Designing a nanobody against a clostridial SocA family protein

At the heart of this site sat a tryptophan, on a helix flanked by loops of the target. The target was a SocA family protein from Clostridia, and the binder was a 126-residue nanobody. Every structure and outcome here came from computational prediction, and none was tested by experiment.

The target sequence: MSVTMNRLLALVYVVTRGQEKMGAVGHTLVQKLFYLLQAGKKVPLGYKFRLYHYGPYCHELWGDLNVLEEYGYLSIKTKSNGFGYEITATDTGRAAVEENRDVEADLQDQVQELLELLGGEPVRKLEALATTHYVCNDWGEKGVNASKEQVIASVLNLKPHLHRSEVEVALTTLEEKGLNR

The starting nanobody: DVQLVESGGGLVQAGGSLRLSCAASGFTVSTSFLYWGRQAPGKGREWVSGIFGSGGITAYASSVKGRFTISRDNAKNTLYLQMNNLKPEDTALYYCVKRIIYEEPTDDDDDDDYYWGQGTQVTVSS

Folding the sequences together gives this model.
Amino acid sequence: MSVTMNRLLALVYVVTRGQEKMGAVGHTLVQKLFYLLQAGKKVPLGYKFRLYHYGPYCHELWGDLNVLEEYGYLSIKTKSNGFGYEITATDTGRAAVEENRDVEADLQDQVQELLELLGGEPVRKLEALATTHYVCNDWGEKGVNASKEQVIASVLNLKPHLHRSEVEVALTTLEEKGLNR
Amino acid sequence: DVQLVESGGGLVQAGGSLRLSCAASGFTVSTSFLYWGRQAPGKGREWVSGIFGSGGITAYASSVKGRFTISRDNAKNTLYLQMNNLKPEDTALYYCVKRIIYEEPTDDDDDDDYYWGQGTQVTVSS
């Protein structure tokens, strides 16, 4: 199965399992979760994430979600408040997940592990995890030494609405789960 | 139109000091992610130091930590690299580098993550 087909199945799987666990799945959640899946869990999905003011984002992933809607696996709707998207699996999408539950079992396990890290504030927690991972990875790739304090300060500079304690927890989580290189 | 103009390079004996400058235009130094990079003869580019965001958070490569200091002057919109106790292995073309942070998603496949200046040559004689 091609890398493209595997990541399309992973998108439907994340929406399906995320919907079951949290009731609703938005575009931001999918973007940040896939960033961690690829950059943190090292799953080779072929996405290129770039830094935007709102954090790591991949335009091609949004394109894949729209392809999946076109083929009837997902439904993408503007939320009733007019801000953001709600993404749901169709009956066809849910059937595809069930029929392929043995395909790429390691990928599905990695998705499940990330979903289990999320608590009652999954988008905010993912934002903290993804931004913190990005900063750590950026400095590590450059061979530039940074202390924990320097990482925390940089994350708070990028995301001033986060609390210091949330960034500290995110950094600890990344280290304990082996998501940092 | 982002521009990065490096200056202050030159020939210096081992143990000496130099201060590099990077005059920036088209963006605000105080809120940007900025770096010094270098390329020694016959080698690939490597990162030297960075200064990030409004808090001025700095980081250094292990090979220069304790000898080099990155700083900026927000009023002059200028980035600096103070290089002390220079060694022959510091000989390189030194670049001022700015991280690109995108405002909106684009359809373009050929985007760069960094803007690189033209460089200033530092030569350290033994």
């Amino acid at each position: 199965m091609s890398v493209t087909m595997n990541r399309l199945l992973a998108l439907v799987y994340v929406v399906t399992r995320g919907q079951e666990k949290m009731g609703a799945v938005g575009h931001t959640l999918v973007q940040k979760l896939f960033y961690l899946l690829q950059a943190g869990k090292k799953v080779p999905l072929g996405y290129k994430f770039r830094l935007y003011h709102y954090g790591p984002y991949c335009h091609e992933l949004w394109g894949d979600l729209n392809v999946l809607e076109e083929y009837g696996y997902l439904s993408i709707k503007t939320k009733s408040n007019g801000f953001g998207y709600e993404i749901t699996a169709t009956d066809t999408g849910r059937a595809a997940v069930e029929e392929n539950r043995d395909v790429e079992a390691d990928l599905q396990d990695q998705v499940q592990e990330l979903l289990e890290l999320l608590g009652g504030e999954p988008v905010r927690k993912l934002e903290a995890l993804a931004t913190t991972h990005y900063v750590c990875n950026d400095w590590g790739e450059k061979g530039v030494n940074a202390s924990k304090e320097q990482v925390i300060a940089s994350v708070l500079n990028l995301k001033p609405h986060l609390h210091r304690s949330e960034v500290e927890v995110a950094l600890t989580t990344l280290e304990e789960k082996g998501l940092n290189r | 139109d982002v521009q990065l103009v490096e200056s202050g390079g030159g020939l210096v004996q081992a143990g000496g000091s130099l201060r590099l400058s990077c005059a920036a235009s088209g963006f605000t130094v105080s809120t940007s992610f900025l770096y010094w990079g270098r390329q020694a003869p016959g080698k690939g580019r490597e990162w030297v130091s960075g200064i990030f965001g409004s808090g001025g958070i700095t980081a250094y490569a292990s090979s220069v930590k304790g000898r080099f200091t990155i700083s900026r002057d927000n009023a002059k919109n200028t980035l600096y690299l103070q290089m002390n106790n220079l060694k022959p292995e510091d000989t390189a073309l030194y670049y001022c580098v700015k991280r690109i942070i995108y405002e909106e998603p684009t359809d373009d496949d050929d985007d760069d993550d960094y803007y690189w200046g033209q460089g200033t040559q530092v030569t350290v004689s033994s």

Numbering ran sequentially along each chain, with no antibody scheme. The binder's CDR1 and CDR2 faced the target's Trp139, the loop around Val144 and a helix spanning Gln150 to Leu158. CDR3 lay along the target loop from Lys48 to Tyr57. Each round mutated the best binder so far, which we call the template.

Round 1. The Glu103Ser and Asp112Arg variant's predicted affinity for the target decreased. In the binder's CDR3, Glu103 had rested against the target's His53, while Asp112 had no lasting partner. The variant could not be placed reliably on the target, so neither the new contacts nor the share of each mutation could be read. We kept the starting design.

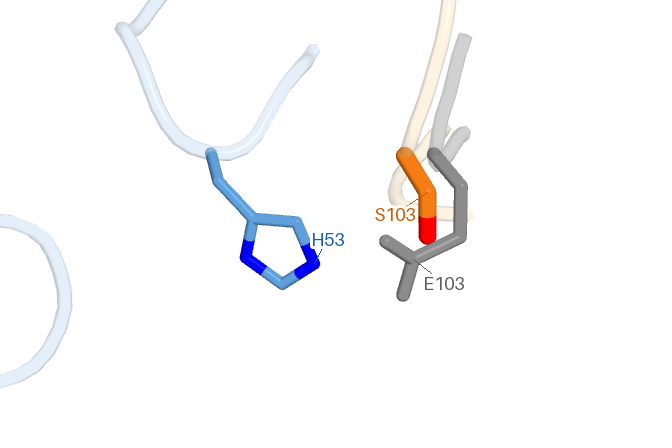
Glu103Ser is shown near the target's His53, with the old side chain in gray, the new one in orange and target residues in blue. Each close-up shows one of several predicted models, with close polar atoms joined by dashes; a bond that most other predictions lack is treated as absent in the text.

Round 2. With Pro105Thr and Asp107Asn applied to CDR3, predicted binding was reduced. Pro105 had leaned on the target's Tyr57 and His59, and Asp107 had hydrogen-bonded to that histidine. No dependable binding position emerged for the variant. Losing proline's rigidity or aspartate's charge may have mattered, and neither mutation was retained.

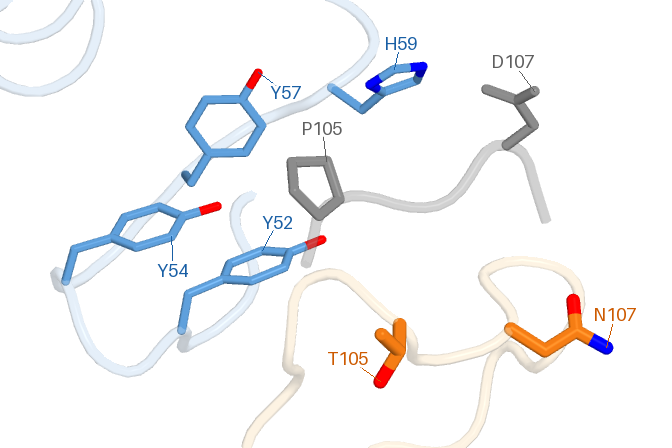
Pro105Thr and Asp107Asn are laid onto the earlier design's pose, beside the target's Tyr52, Tyr54, Tyr57 and His59.

Round 3. Taken alone, Tyr35Glu was predicted to make binding far weaker than the template's. This CDR1 tyrosine had lain against the target's Lys142, and with glutamate the complex became uncertain. An acid might seem a natural partner for lysine, but it removed the ring and probably brought negative charge near the target's Asp138. Tyrosine stayed.

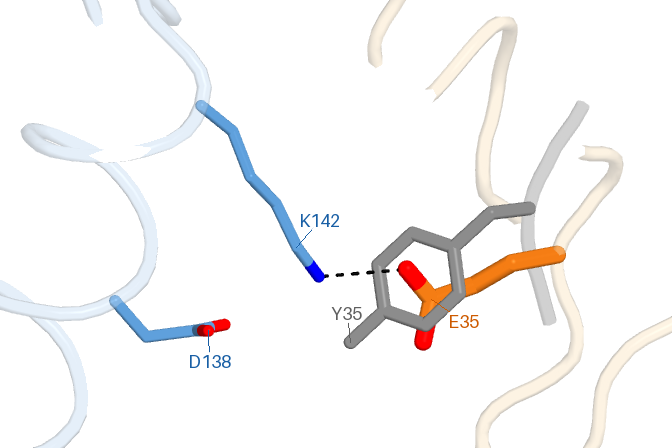
Tyr35Glu is shown with the target's Asp138 and Lys142.

Round 4. The mutations were Ala59Leu, Arg99Gln and Tyr102Phe, and the predicted outcome was an improvement. In CDR2, Ala59 had reached only the target's Val144, whereas leucine also met Trp139 and Ala146. In CDR3, Gln99 gave up arginine's hydrogen bond to the target's Tyr134 and salt bridge to Asp138, but escaped a like-charge encounter with Lys142. Phe102 kept tyrosine's contacts. Elsewhere, the binder lost Ser54's hydrogen bond to the target's Asn157 and Asp111's salt bridge to Arg50. Fuller nonpolar contact and less repulsion may have outweighed those losses, and the trio entered the template together.

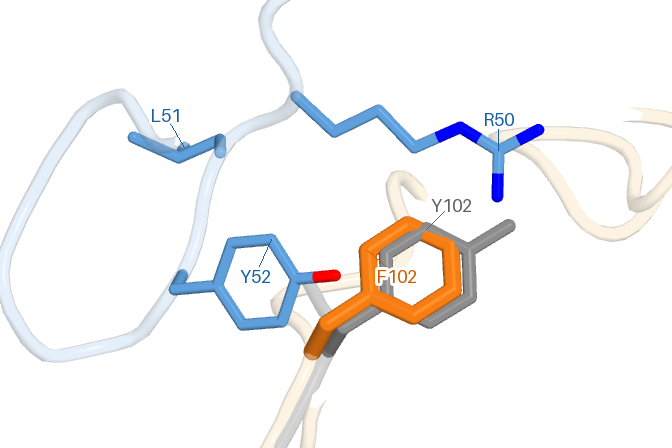
Tyr102Phe is shown with the target's Arg50, Leu51 and Tyr52.

Round 5. The Leu59Ser variant's predicted affinity fell sharply. Leucine had bridged the target's Trp139, Val144 and Ala146, and with serine the binder had no trustworthy placement. A small polar side chain was presumably a poor match for that greasy patch, so we held on to leucine.

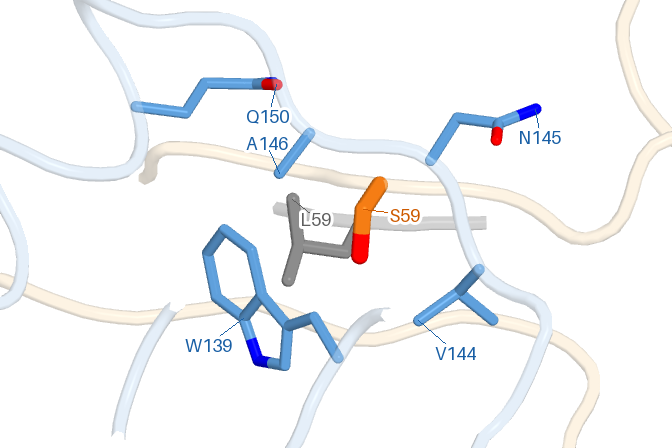
Leu59Ser is shown among the target's Trp139, Val144, Asn145, Ala146 and Gln150.

Round 6. With Phe102Tyr restoring the original residue, modelled binding was reduced. Both rings lay against the target's Arg50 and Tyr52, with backbone-to-backbone hydrogen bonds to Leu51 and His53. The binder's Glu103 even gained a hydrogen bond to His53. The contacts did not explain the decline, but this isolated reversal supported keeping phenylalanine.

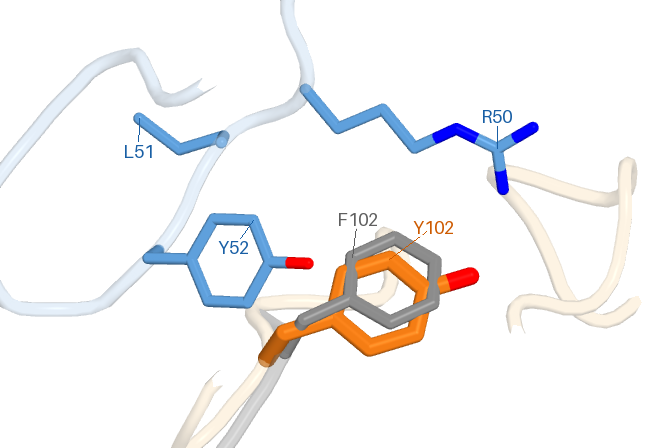
Phe102Tyr is shown with the target's Arg50, Leu51 and Tyr52.

Round 7. On its own, the Phe52Arg variant was expected to bind less tightly than the template. Arginine preserved this CDR2 position's contact with the target's Trp139 and added a salt bridge to Asp138, but put positive charge near Lys142. The binder's Phe33 gained a contact, while its Ile57, Leu59 and Tyr114 each lost ground. Repulsion and disturbed packing probably cost more than the salt bridge returned, and we dropped the mutation.

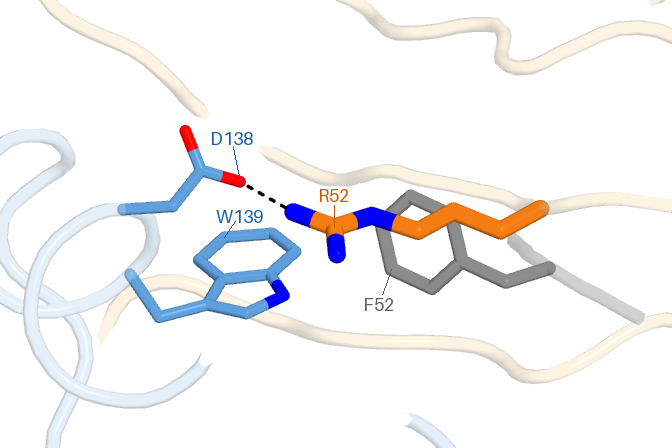
Phe52Arg is shown with the target's Asp138 and Trp139.

Round 8. Ile57Val, Thr58Ile and Thr106His came together, and predicted binding was essentially unchanged. In CDR2, the shorter Val57 still touched the target's Gln150 and Ala153 but missed Ser154. Position 58 kept its hydrogen bond to Gln150, which used the binder's backbone. In CDR3, Thr106 had only brushed the target, whereas histidine hydrogen-bonded to Arg50. Gains and losses may have cancelled, and the template stood.

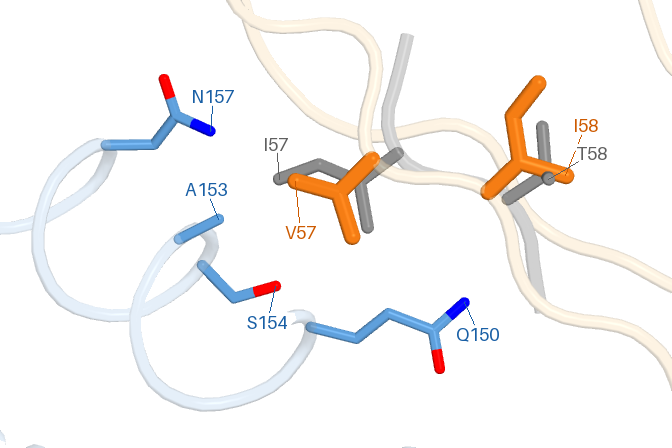
Ile57Val and Thr58Ile are shown with the target's Gln150, Ala153, Ser154 and Asn157.

Round 9. The Asp113Glu variant's computed affinity decreased. This CDR3 aspartate had nestled against the target's Arg50 in a salt bridge, while glutamate merely grazed Lys48 and Arg50. The charge was identical, so the extra methylene probably misplaced the carboxylate. Aspartate remained.

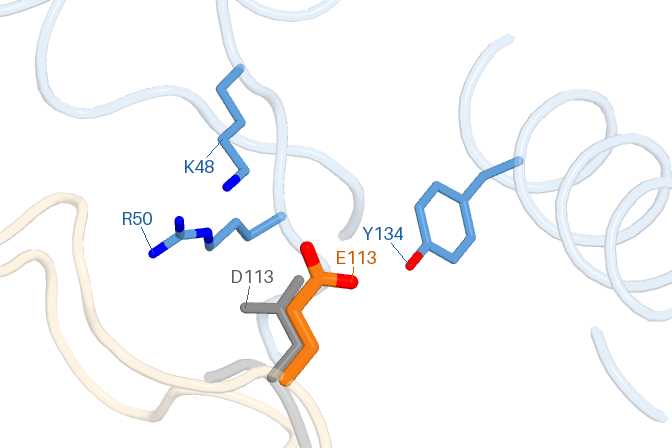
Asp113Glu is shown with the target's Lys48, Arg50 and Tyr134.

Round 10. With Phe33Trp applied, predicted binding was enhanced. Phenylalanine at this CDR1 position had touched only the target's Leu158, but the larger indole also reached Trp139 and Ser154. It apparently filled spare room between the target's helices, and it joined the template.

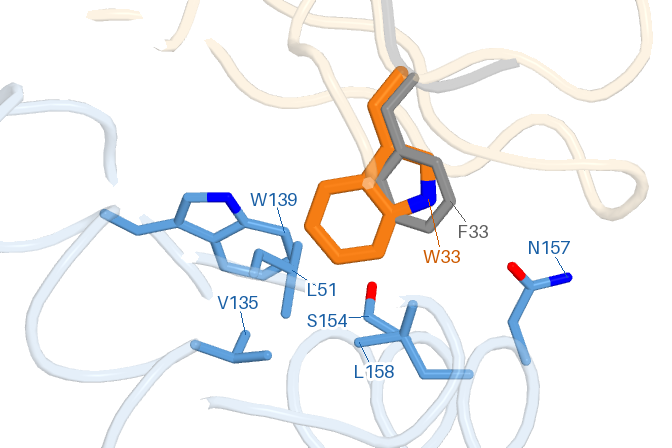
Phe33Trp is shown among the target's Leu51, Val135, Trp139, Ser154, Asn157 and Leu158.

Round 11. The variant carrying Phe52Ile and Asp112Arg was expected to bind more tightly than the template. Isoleucine kept phenylalanine's contact with the target's Trp139. Arg112 made a backbone hydrogen bond to Arg50, where aspartate had made nothing steady. The binder's Trp33 gained contact with the target's Val135 and a hydrogen bond to Asn157, and its Tyr35 hydrogen-bonded to Trp139. A smaller residue at 52 may have let these rings settle, though the mutations could not be credited separately. Both were carried forward.

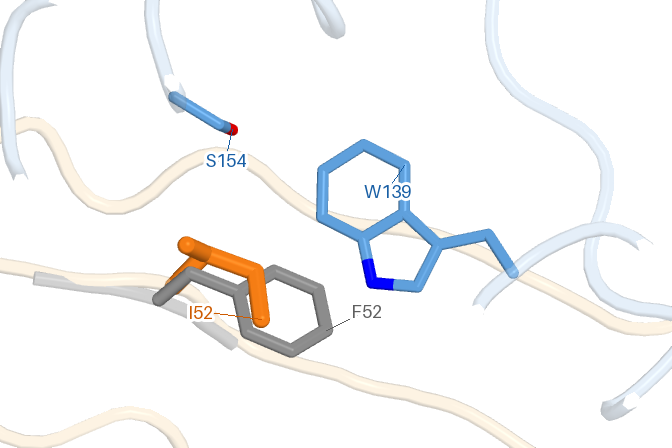
Phe52Ile is shown with the target's Trp139 and Ser154.

Round 12. CDR3 received Phe102Leu, Asp110Phe and Arg112Val, and the predicted outcome was a decline. Leu102 retained the ring's partners, and positions 110 and 112 kept their backbone hydrogen bonds to the target's Arg50. However, the binder's Gln99 lost touch with the target's Leu51, and Asp113 lost a salt bridge to Lys48. These indirect losses might have been responsible. We kept none of the mutations.

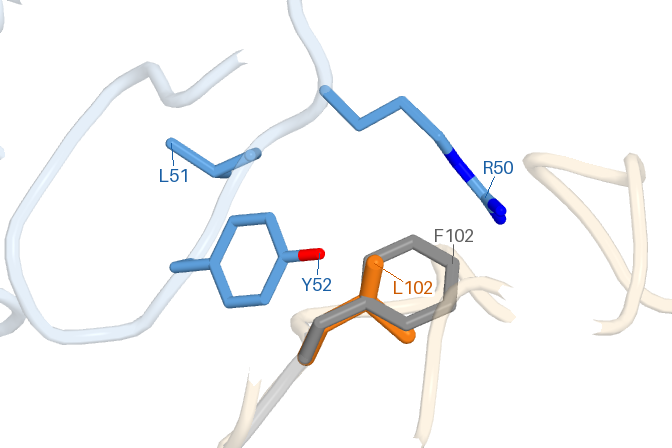
Phe102Leu is shown with the target's Arg50, Leu51 and Tyr52.

Round 13. The Ile57Pro and Leu59Phe variant's predicted affinity was roughly maintained. Proline let go of the target's Ser154 and phenylalanine of Ala146, but Phe59 still covered Trp139 and Val144. The binder's Trp33 traded Val135 for Leu51 and its Ile52 reached Ser154, while hydrogen bonds from Tyr35 to Trp139 and from Tyr60 to Asn145 disappeared. Nonpolar replacements seemed tolerable, but the template did not change.

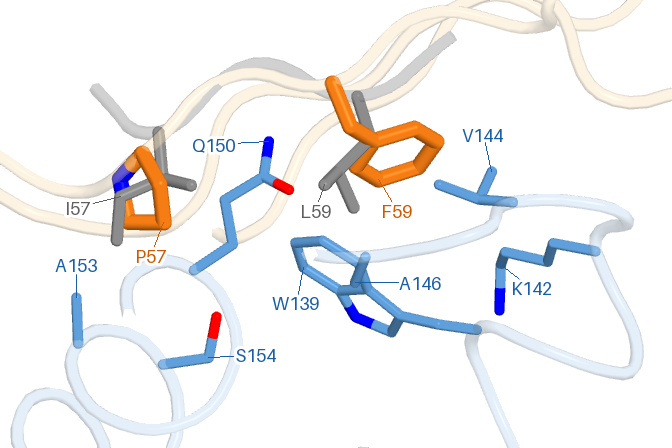
Leu59Phe and Ile57Pro are shown with the target's Trp139, Lys142, Val144, Ala146, Gln150, Ala153 and Ser154.

Round 14. With Ile57Leu and Arg112Val applied, computed binding was reduced. Leucine kept the target's Gln150 but lost Ala153 and Ser154, while Val112 preserved the backbone bond to Arg50. The binder's Asp111 gained a salt bridge to Lys48, but its Trp33 lost Val135, and its Tyr35 and Ser62 lost hydrogen bonds. Leucine's different branching may have fitted the helix poorly, although Arg112Val also featured in round 12's decline. Both were set aside.

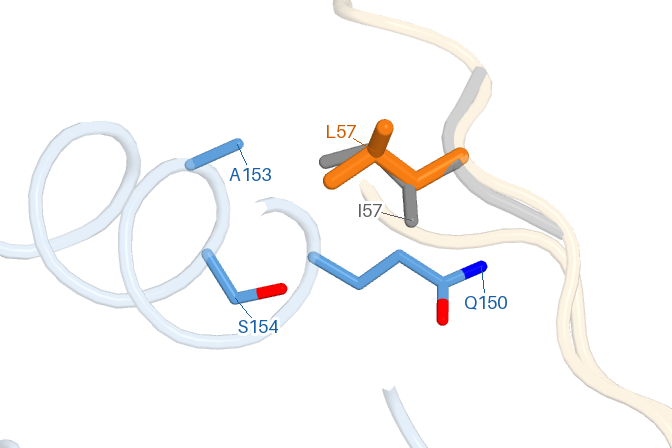
Ile57Leu is shown with the target's Gln150, Ala153 and Ser154.

Round 15. Taken alone on this newer template, Leu59Ser was predicted to bind far less tightly. Where leucine had covered the target's Trp139, Val144 and Ala146, serine only skimmed Trp139, Val144 and Gln150. The binder's Trp33 also lost Val135, and the Tyr35 and Tyr60 hydrogen bonds vanished. As in round 5, nonpolar bulk appeared important here, and leucine stayed.

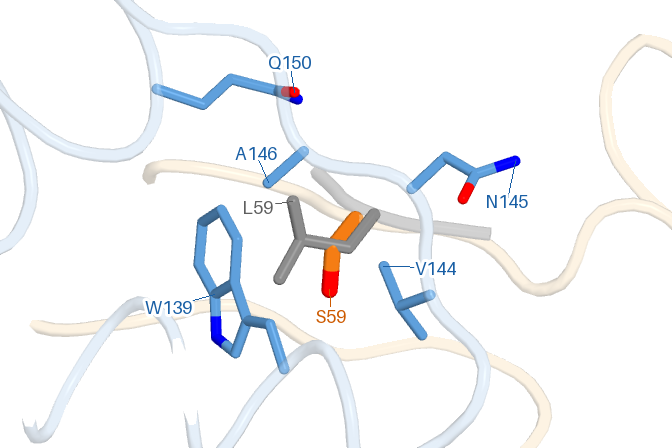
Leu59Ser is shown among the target's Trp139, Val144, Asn145, Ala146 and Gln150.

Round 16. The mutation was Glu103Ser, and the predicted outcome was an improvement. Glutamate had rested on the target's His53, whereas serine made only glancing contact with Tyr52, His53 and Tyr54. The binder's Trp33 lost Val135, and its Tyr114 lost a hydrogen bond to Asp138, so the contacts offered no explanation. We adopted serine. The template now held both mutations from round 1, suggesting that their effect depended on the surrounding sequence.

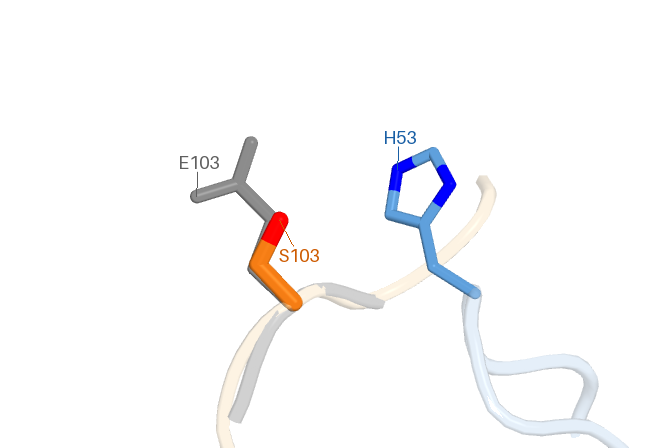
Glu103Ser is shown near the target's His53.

That variant was the best overall, with a confidently modelled interface and far better predicted binding than the start. It carried Phe33Trp, Phe52Ile, Ala59Leu, Arg99Gln, Tyr102Phe, Glu103Ser and Asp112Arg.

The final nanobody: DVQLVESGGGLVQAGGSLRLSCAASGFTVSTSWLYWGRQAPGKGREWVSGIIGSGGITLYASSVKGRFTISRDNAKNTLYLQMNNLKPEDTALYYCVKQIIFSEPTDDDDDRDYYWGQGTQVTVSS

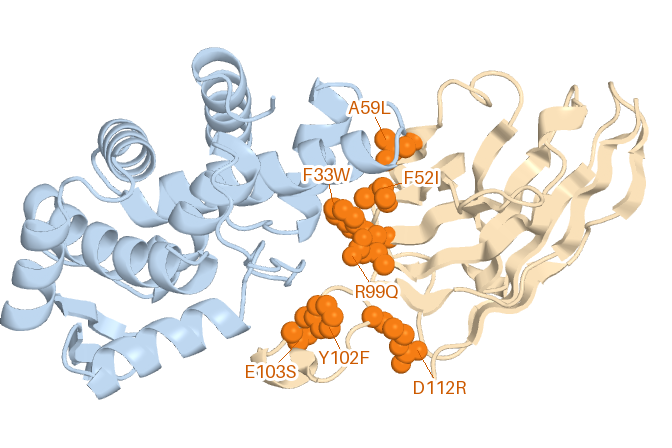
The whole final complex is shown with the target in pale blue, the binder in pale orange and the side chains that differ from the start as orange spheres.

So what did this target want? The predictions favored nonpolar coverage around its Trp139. On the binder, that meant a large hydrophobic residue at 59, a tryptophan at 33 reaching toward the target's Ser154 and Asn157, and isoleucine at 52 in the combination tested. Binder Ile57 lay along the target's Gln150 and Ala153, while Tyr35, Trp47 and Tyr114 surrounded the target's Lys142.

Along the target loop from Lys48 to His53, the predictions favored phenylalanine at binder position 102, paired backbone to backbone with the loop, and the short aspartate at 113 against Lys48 and Arg50. Binder residues 110 to 112 held Arg50 through their backbone, and serine at 103 helped in the final setting.

The predictions most strongly disfavored serine at binder position 59 and glutamate at 35. They also argued against tyrosine at 102, a longer acid at 113, and positive charge near the target's Lys142, even when it earned a salt bridge to Asp138.